# Reshaping a minibinder against a bacterial methyltransferase domain

The target is a bacterial protein annotated as containing a methylated-DNA-[protein]-cysteine S-methyltransferase DNA binding domain. The sequence here may be one domain of it.

Target sequence: MQPFTRAVIEQIKSIPPGKVMTYGGVAAAAGSPRAARQVVRILHSMSAKYELPWHRVVNAKGEIALHDDESRFLQQSLLEDEGVEIGIGGRIDLAVYGI

Starting binder, 65 residues: MTEEERELAAKAEELVARMRKHGDPQVDRFIRLLRGANSLALGQAIVRIAKRKLEEFIARKARQQ

Predicted structure:
């Protein structure tokens, strides 16, 4: 496993319930601040294998970036179950819930 | 199949029956999400979420009557 991939997995695993990180924030914490697209690819390929809390990763606007309705519904529901408030337009207040 | 998996299946069946009884429009979505769940933890979360949303639906219907 590449060192960046391991660092991304560790960062995502460390996100506590009720908090979120952005894709760019995960990339920066893993040592490559410009690698947000690679974080997306790692989530797609490795979330099931490593049981990653993929639902705790959102875009820079605090929005759920998934493009199918079922995945968006599931991510929002998982976050609400952890006490995260989802505002109008599906936006999460990163000042309150972001890390 | 483990005991936990068996218990989850039983809870899911009971919840689907209850959703249909109350006319919850999300029943087919719940079934699809549970069918696609690839871990026990995710399946348990889906059942917990669907139960909460059913209670909200029932409460909302009661306020509209």
């Amino acid at each position: 496993m590449q060192p960046f991939t391991r660092a991304v997995i560790e960062q995502i695993k460390s996100i506590p319930p009720g908090k979120v990180m952005t894709y760019g924030g995960v990339a920066a914490a893993a040592g490559s601040p410009r690698a947000a697209r690679q974080v997306v690819r790692i989530l797609h390929s490795m979330s099931a294998k490593y049981e990653l809390p993929w639902h705790r990763v959102v875009n820079a606007k605090g929005e759920i970036a998934l493009h199918d309705d079922e995945s968006r519904f599931l991510q929002q529901s998982l976050l609400e179950d952890e006490g995260v408030e989802i505002g109008i337009g599906g936006r999460i207040d990163l000042a309150v819930y972001g890390i | 199949m483990t005991e936990e998996e068996r218990e989850l299946a039983a809870k899911a069946e009971e919840l689907v029956a209850r959703m249909r009884k109350h006319g919850d429009p999300q029943v087919d979505r719940f079934i699809r999400l549970l069918r696609g769940a690839n871990s026990l933890a995710l399946g348990q979360a889906i059942v917990r979420i669907a139960k909460r949303k059913l209670e909200e639906f029932i409460a909302r219907k009661a306020r509209q009557q």

The site centres on a target helix where hydrophobic Phe73, Leu74 and Leu78 lie alongside polar Ser77 and acidic Glu70, Glu80 and Asp81. The binder faces it with its second and third helices.

All structures and binding outcomes here come from computation, not measurement. Each mutant makes one change to the incumbent, the best binder so far, and is compared with it.

## 1. Binder position 52

Is arginine 52 to tyrosine harmful or helpful?

Result: Very harmful, the prediction says. Arg52, on helix 3, only grazes the target's Ser77, Glu80 and Asp81, yet the mutant has no reliable docked position. Such light contacts explain little, though a positive charge may suit this acidic patch. Arginine stays.

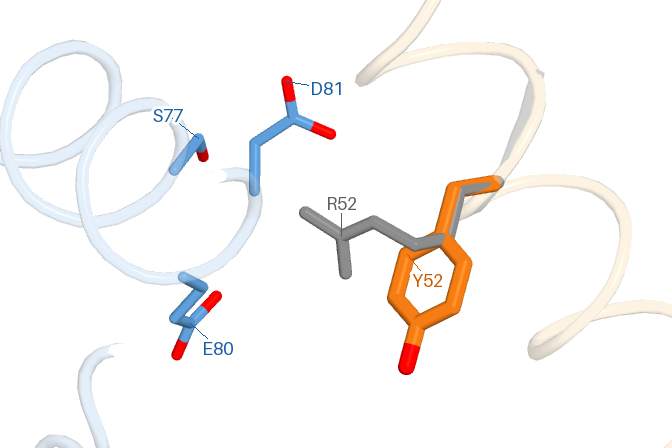
Arginine 52 (gray) to tyrosine (orange), with the mutant overlaid on the earlier pose, beside target Ser77, Glu80 and Asp81 (blue). These views use one predicted model apiece and draw its polar contacts as dashes; some don't hold up in repeat predictions, and the text doesn't count them.

## 2. Binder position 50

Is alanine 50 to phenylalanine a gain, a loss or a wash?

Result: A predicted gain. Ala50, on helix 3, has no consistent target contact, whereas phenylalanine reaches the target's Phe73, plausibly burying hydrophobic surface between the rings. The binder's Ser39 also picks up target Glu51. This mutant becomes the incumbent.

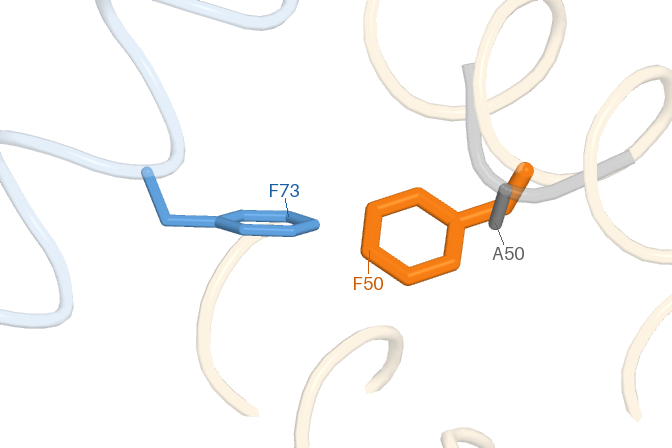
Alanine 50 to phenylalanine, with target Phe73.

## 3. Binder position 33

Is the binder improved by leucine 33 to histidine?

Result: It appears not; computed binding is about the same. Histidine keeps this helix 2 position against the target's Phe73 and Leu74, and adds packing and a hydrogen bond with target Glu70. The cost of burying a polar ring may cancel the benefit. Leucine stays.

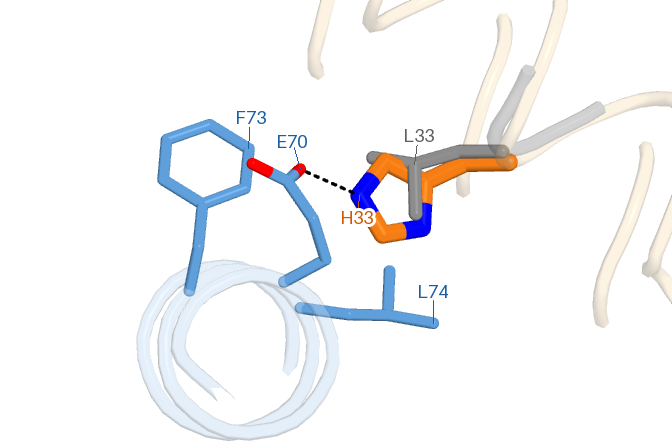
Leucine 33 to histidine, with target Glu70, Phe73 and Leu74.

## 4. Binder position 49

How does isoleucine 49 to leucine affect affinity?

Result: Predicted affinity falls sharply. Ile49, on helix 3, rests against the target's Ser77, Leu78 and Asp81; leucine retains only Ser77. The binder's Arg48 loses its salt bridge to Asp81, and its Leu42 trades target Leu78 for Trp54. The two side chains are isomers, so branching seems to govern the fit. Isoleucine stays.

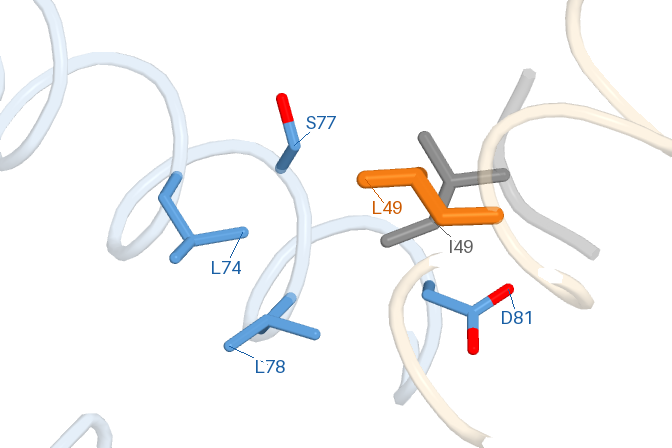
Isoleucine 49 to leucine, with target Leu74, Ser77, Leu78 and Asp81.

## 5. Binder position 29

Is binding tighter or looser after arginine 29 to serine?

Result: Much looser, as modelled. Arg29, on helix 2, forms a salt bridge with the target's Glu70 and lies against its Phe73. Serine hydrogen-bonds to Glu70 but seems too short to cover Phe73, which the binder's Leu33 also stops touching. Arginine stays.

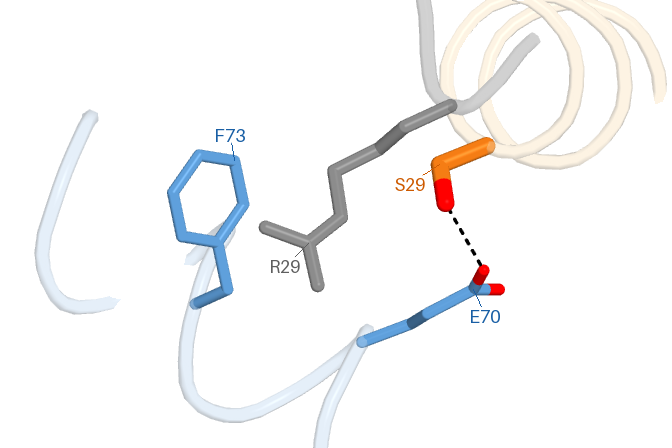
Arginine 29 to serine, with target Glu70 and Phe73.

## 6. Binder position 45

Does alanine 45 to valine harm or help?

Result: It is predicted to harm. Ala45, on helix 3, brushes the target's Leu78, and valine brushes Asp81 too. The binder's Gln26 gains target Phe73, but its Ser39 loses Glu51 and its Leu42 loses Leu78. The added bulk may nudge the binder out of place. Alanine stays.

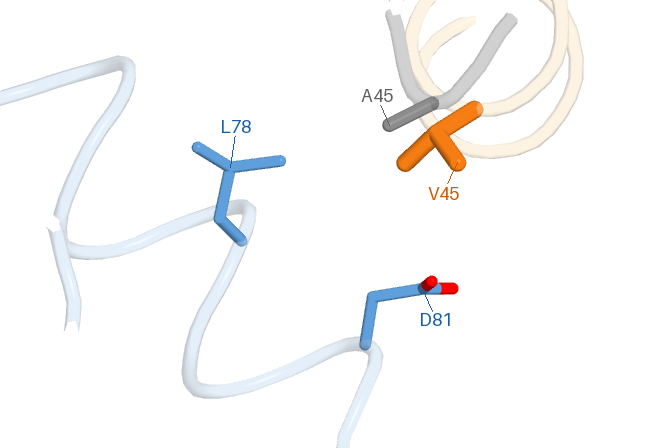
Alanine 45 to valine, with target Leu78 and Asp81.

## 7. Binder position 32

Gain, loss or wash for arginine 32 to proline?

Result: A large predicted loss. Arg32 forms a salt bridge with the target's Glu70, while proline makes no lasting target contact. Proline may also distort helix 2, so the missing charge cannot take all the blame. Arginine stays.

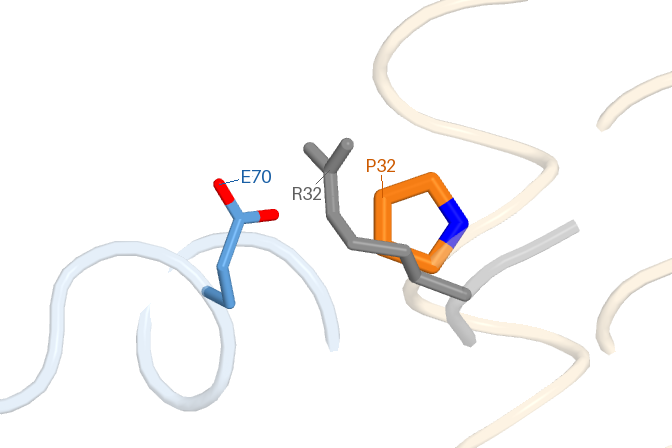
Arginine 32 to proline, with target Glu70.

## 8. Binder position 46

Does isoleucine 46 to methionine improve the binder?

Result: It appears not; predicted binding worsens. Both residues reach from helix 3 to the target's Leu74, so the contacts leave the drop unexplained. Flexible methionine may cost more to hold in place. Isoleucine stays.

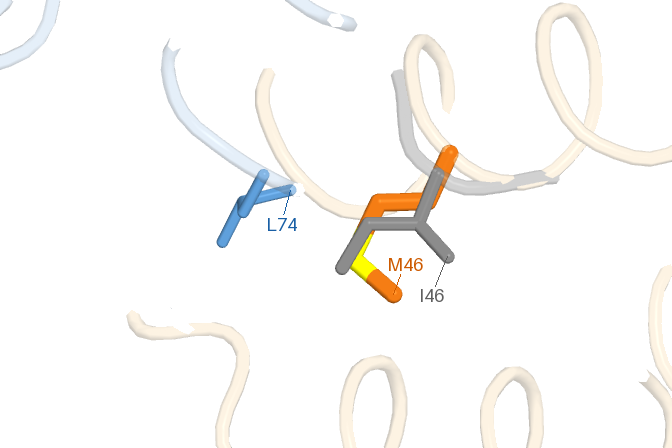
Isoleucine 46 to methionine, with target Leu74.

## 9. Binder position 50

What does phenylalanine 50 to leucine do to affinity?

Result: Computed affinity decreases. Leucine still meets the target's Phe73, but probably covers it less well than a broad, flat ring does. Phenylalanine stays.

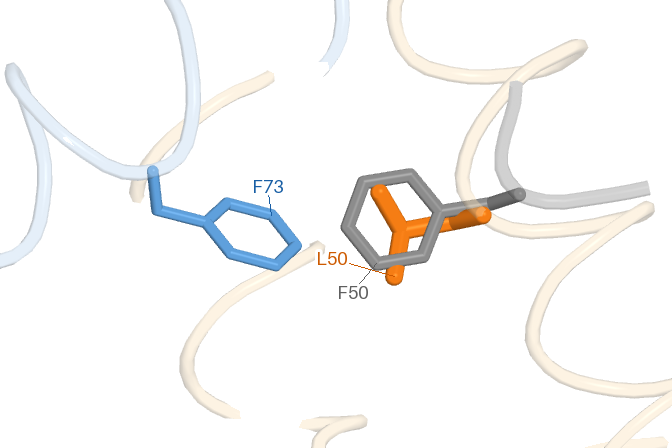
Phenylalanine 50 to leucine, with target Phe73.

## 10. Binder position 29

Tighter or looser after arginine 29 to tyrosine?

Result: Far looser, by prediction. Arginine engages the target's Glu70 and Phe73, but with tyrosine no convincing complex emerges. A stiff ring may not fit where a flexible chain does. Arginine stays.

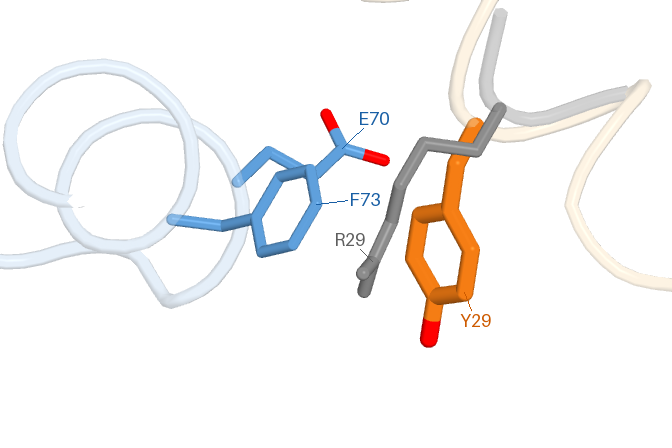
Arginine 29 to tyrosine, with target Glu70 and Phe73.

## 11. Binder position 42

Is leucine 42 to glutamine harmful or helpful?

Result: Very helpful, the prediction says. Glutamine, on helix 3, keeps leucine's contact with the target's Leu78. The difference appears in a binder loop, where Asn38 leaves target Ala48, meets Glu51 and hydrogen-bonds to the backbone of target Ser47 and Leu52. A polar neighbour may let that loop settle better. This mutant, which also carries Phe50, becomes the incumbent.

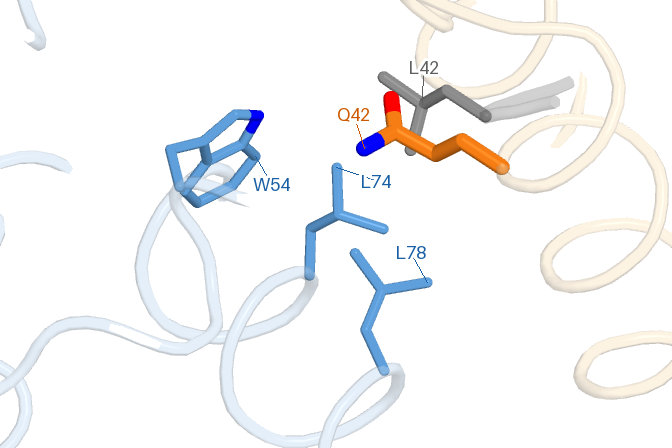
Leucine 42 to glutamine, with target Trp54, Leu74 and Leu78.

## 12. Binder position 49

With Gln42 in place, is isoleucine 49 to leucine a gain, a loss or a wash?

Result: A large predicted loss. Isoleucine still sits against the target's Ser77, Leu78 and Asp81, while the leucine mutant cannot be placed with confidence. The apparent shape preference holds in both backgrounds. Isoleucine stays.

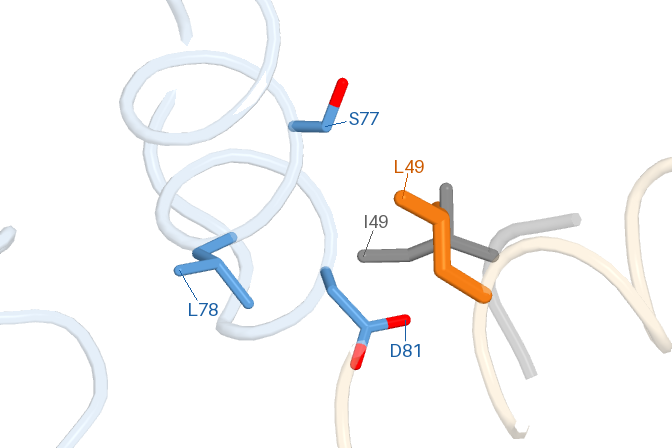
Isoleucine 49 to leucine, with target Ser77, Leu78 and Asp81.

## 13. Binder position 29

Is the binder improved by arginine 29 to glutamine?

Result: It appears not; predicted binding hardly moves. Glutamine gives up the salt bridge to the target's Glu70 but keeps the contact with its Phe73. Alongside serine and tyrosine, this suggests that reach and flexibility matter more here than charge. Arginine stays.

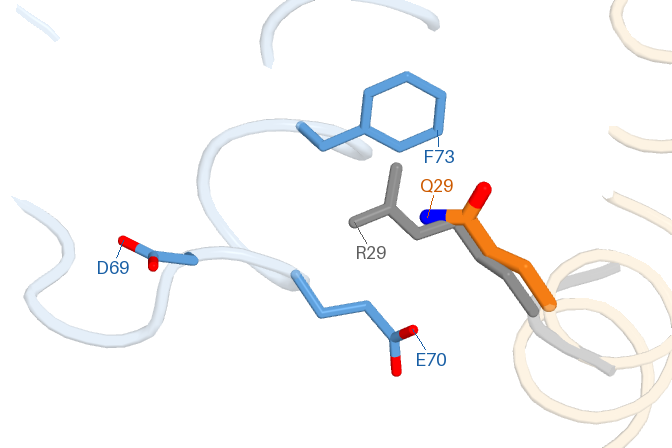
Arginine 29 to glutamine, with target Asp69, Glu70 and Phe73.

## 14. Binder position 50

How does affinity respond to phenylalanine 50 to methionine?

Result: Modelled affinity drops steeply. Methionine fails to hold the target's Phe73, although the binder's Phe30 now touches it. The binder's Gln42 loses target Leu78, and its Asn38 returns to Ala48 and loses the hydrogen bond to Leu52. The ring at position 50 seems to steady distant contacts too. Phenylalanine stays.

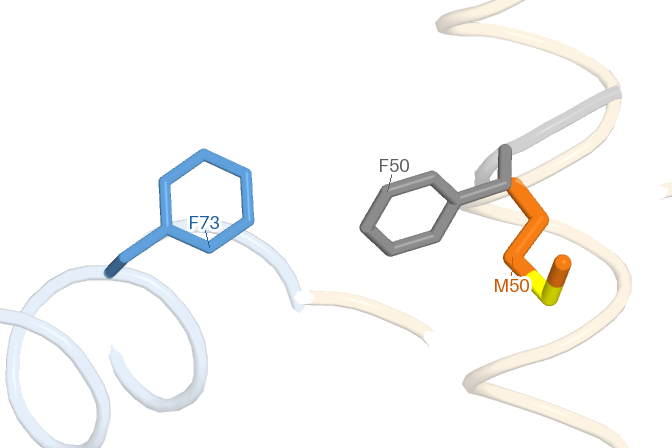
Phenylalanine 50 to methionine, with target Phe73.

## 15. Binder position 45

Is binding tighter or looser after alanine 45 to histidine?

Result: Much looser, as computed. Alanine just skims the target's Leu78 and Asp81, and histidine yields no trustworthy binding arrangement. As with valine, there seems to be too little room. Alanine stays.

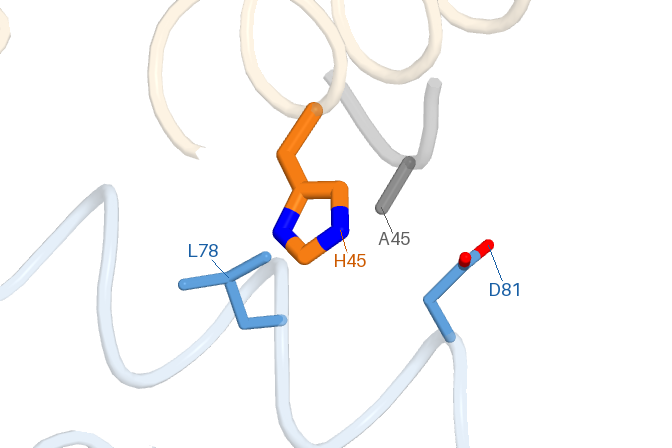
Alanine 45 to histidine, with target Leu78 and Asp81.

## 16. Binder position 49

Does isoleucine 49 to tryptophan harm or help?

Result: It is predicted to do great harm. Isoleucine's fit against the target's Ser77, Leu78 and Asp81 gives way to an uncertain docking. A spot that rejects even leucine probably cannot house a double ring. Isoleucine stays.

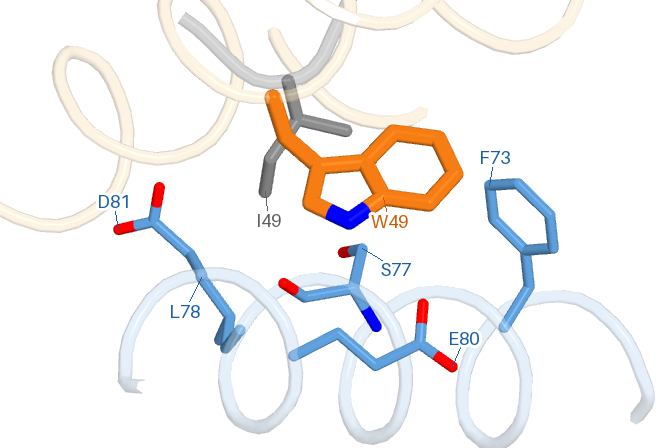
Isoleucine 49 to tryptophan, with target Phe73, Ser77, Leu78, Glu80 and Asp81.

## 17. Binder position 33

Gain, loss or wash for leucine 33 to threonine?

Result: A large predicted loss. Threonine keeps the target's Leu74 but loses its Phe73. Since histidine touches both and is tolerated, short reach is a likelier cause than polarity. Leucine stays.

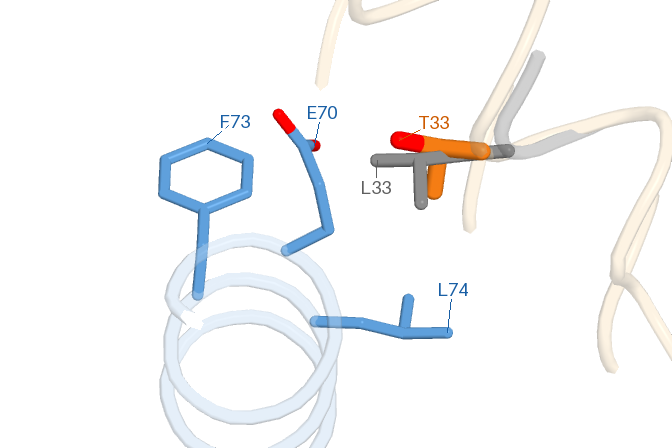
Leucine 33 to threonine, with target Glu70, Phe73 and Leu74.

## The best design

The best design is mutant 11, combining alanine 50 to phenylalanine with leucine 42 to glutamine. It is predicted to bind far better than the starting binder, with a confidently modelled interface.

Final sequence: MTEEERELAAKAEELVARMRKHGDPQVDRFIRLLRGANSLAQGQAIVRIFKRKLEEFIARKARQQ

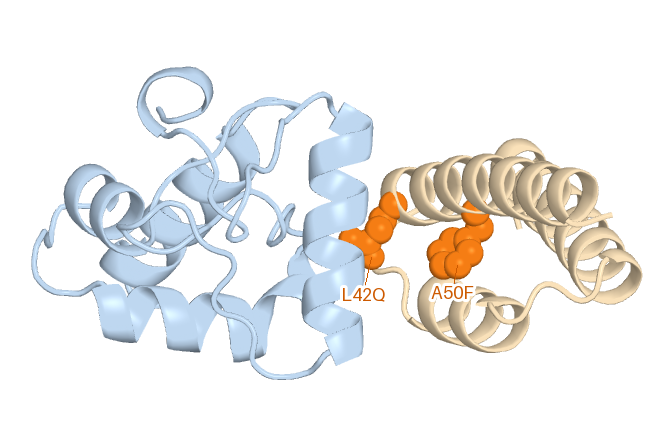
The final complex, with the target pale blue, the binder pale orange and the side chains that differ from the start as orange spheres.

## What does this target want from a binder?

The predictions favor covering the target's Phe73 from several sides. On the binder, that means phenylalanine at 50, leucine or histidine at 33, and long, flexible arginine or glutamine at 29. Further along the target helix, they favor isoleucine at 46 against Leu74, isoleucine at 49 against Ser77, Leu78 and Asp81, and small alanine at 45.

Around this core, they favor glutamine at 42, which accompanies hydrogen bonds from the binder's Asn38 to the target backbone, and keeping arginine at 32 and 52. The binder's Asn38, Ser39, Arg48 and Lys53 also contact the target, but no mutant tests them directly.

The predictions argue against short side chains at 29 and 33, tyrosine at 29 or 52, proline at 32, added bulk at 45, and the tested replacements for Ile46, Ile49 and Phe50, even similar hydrophobic ones.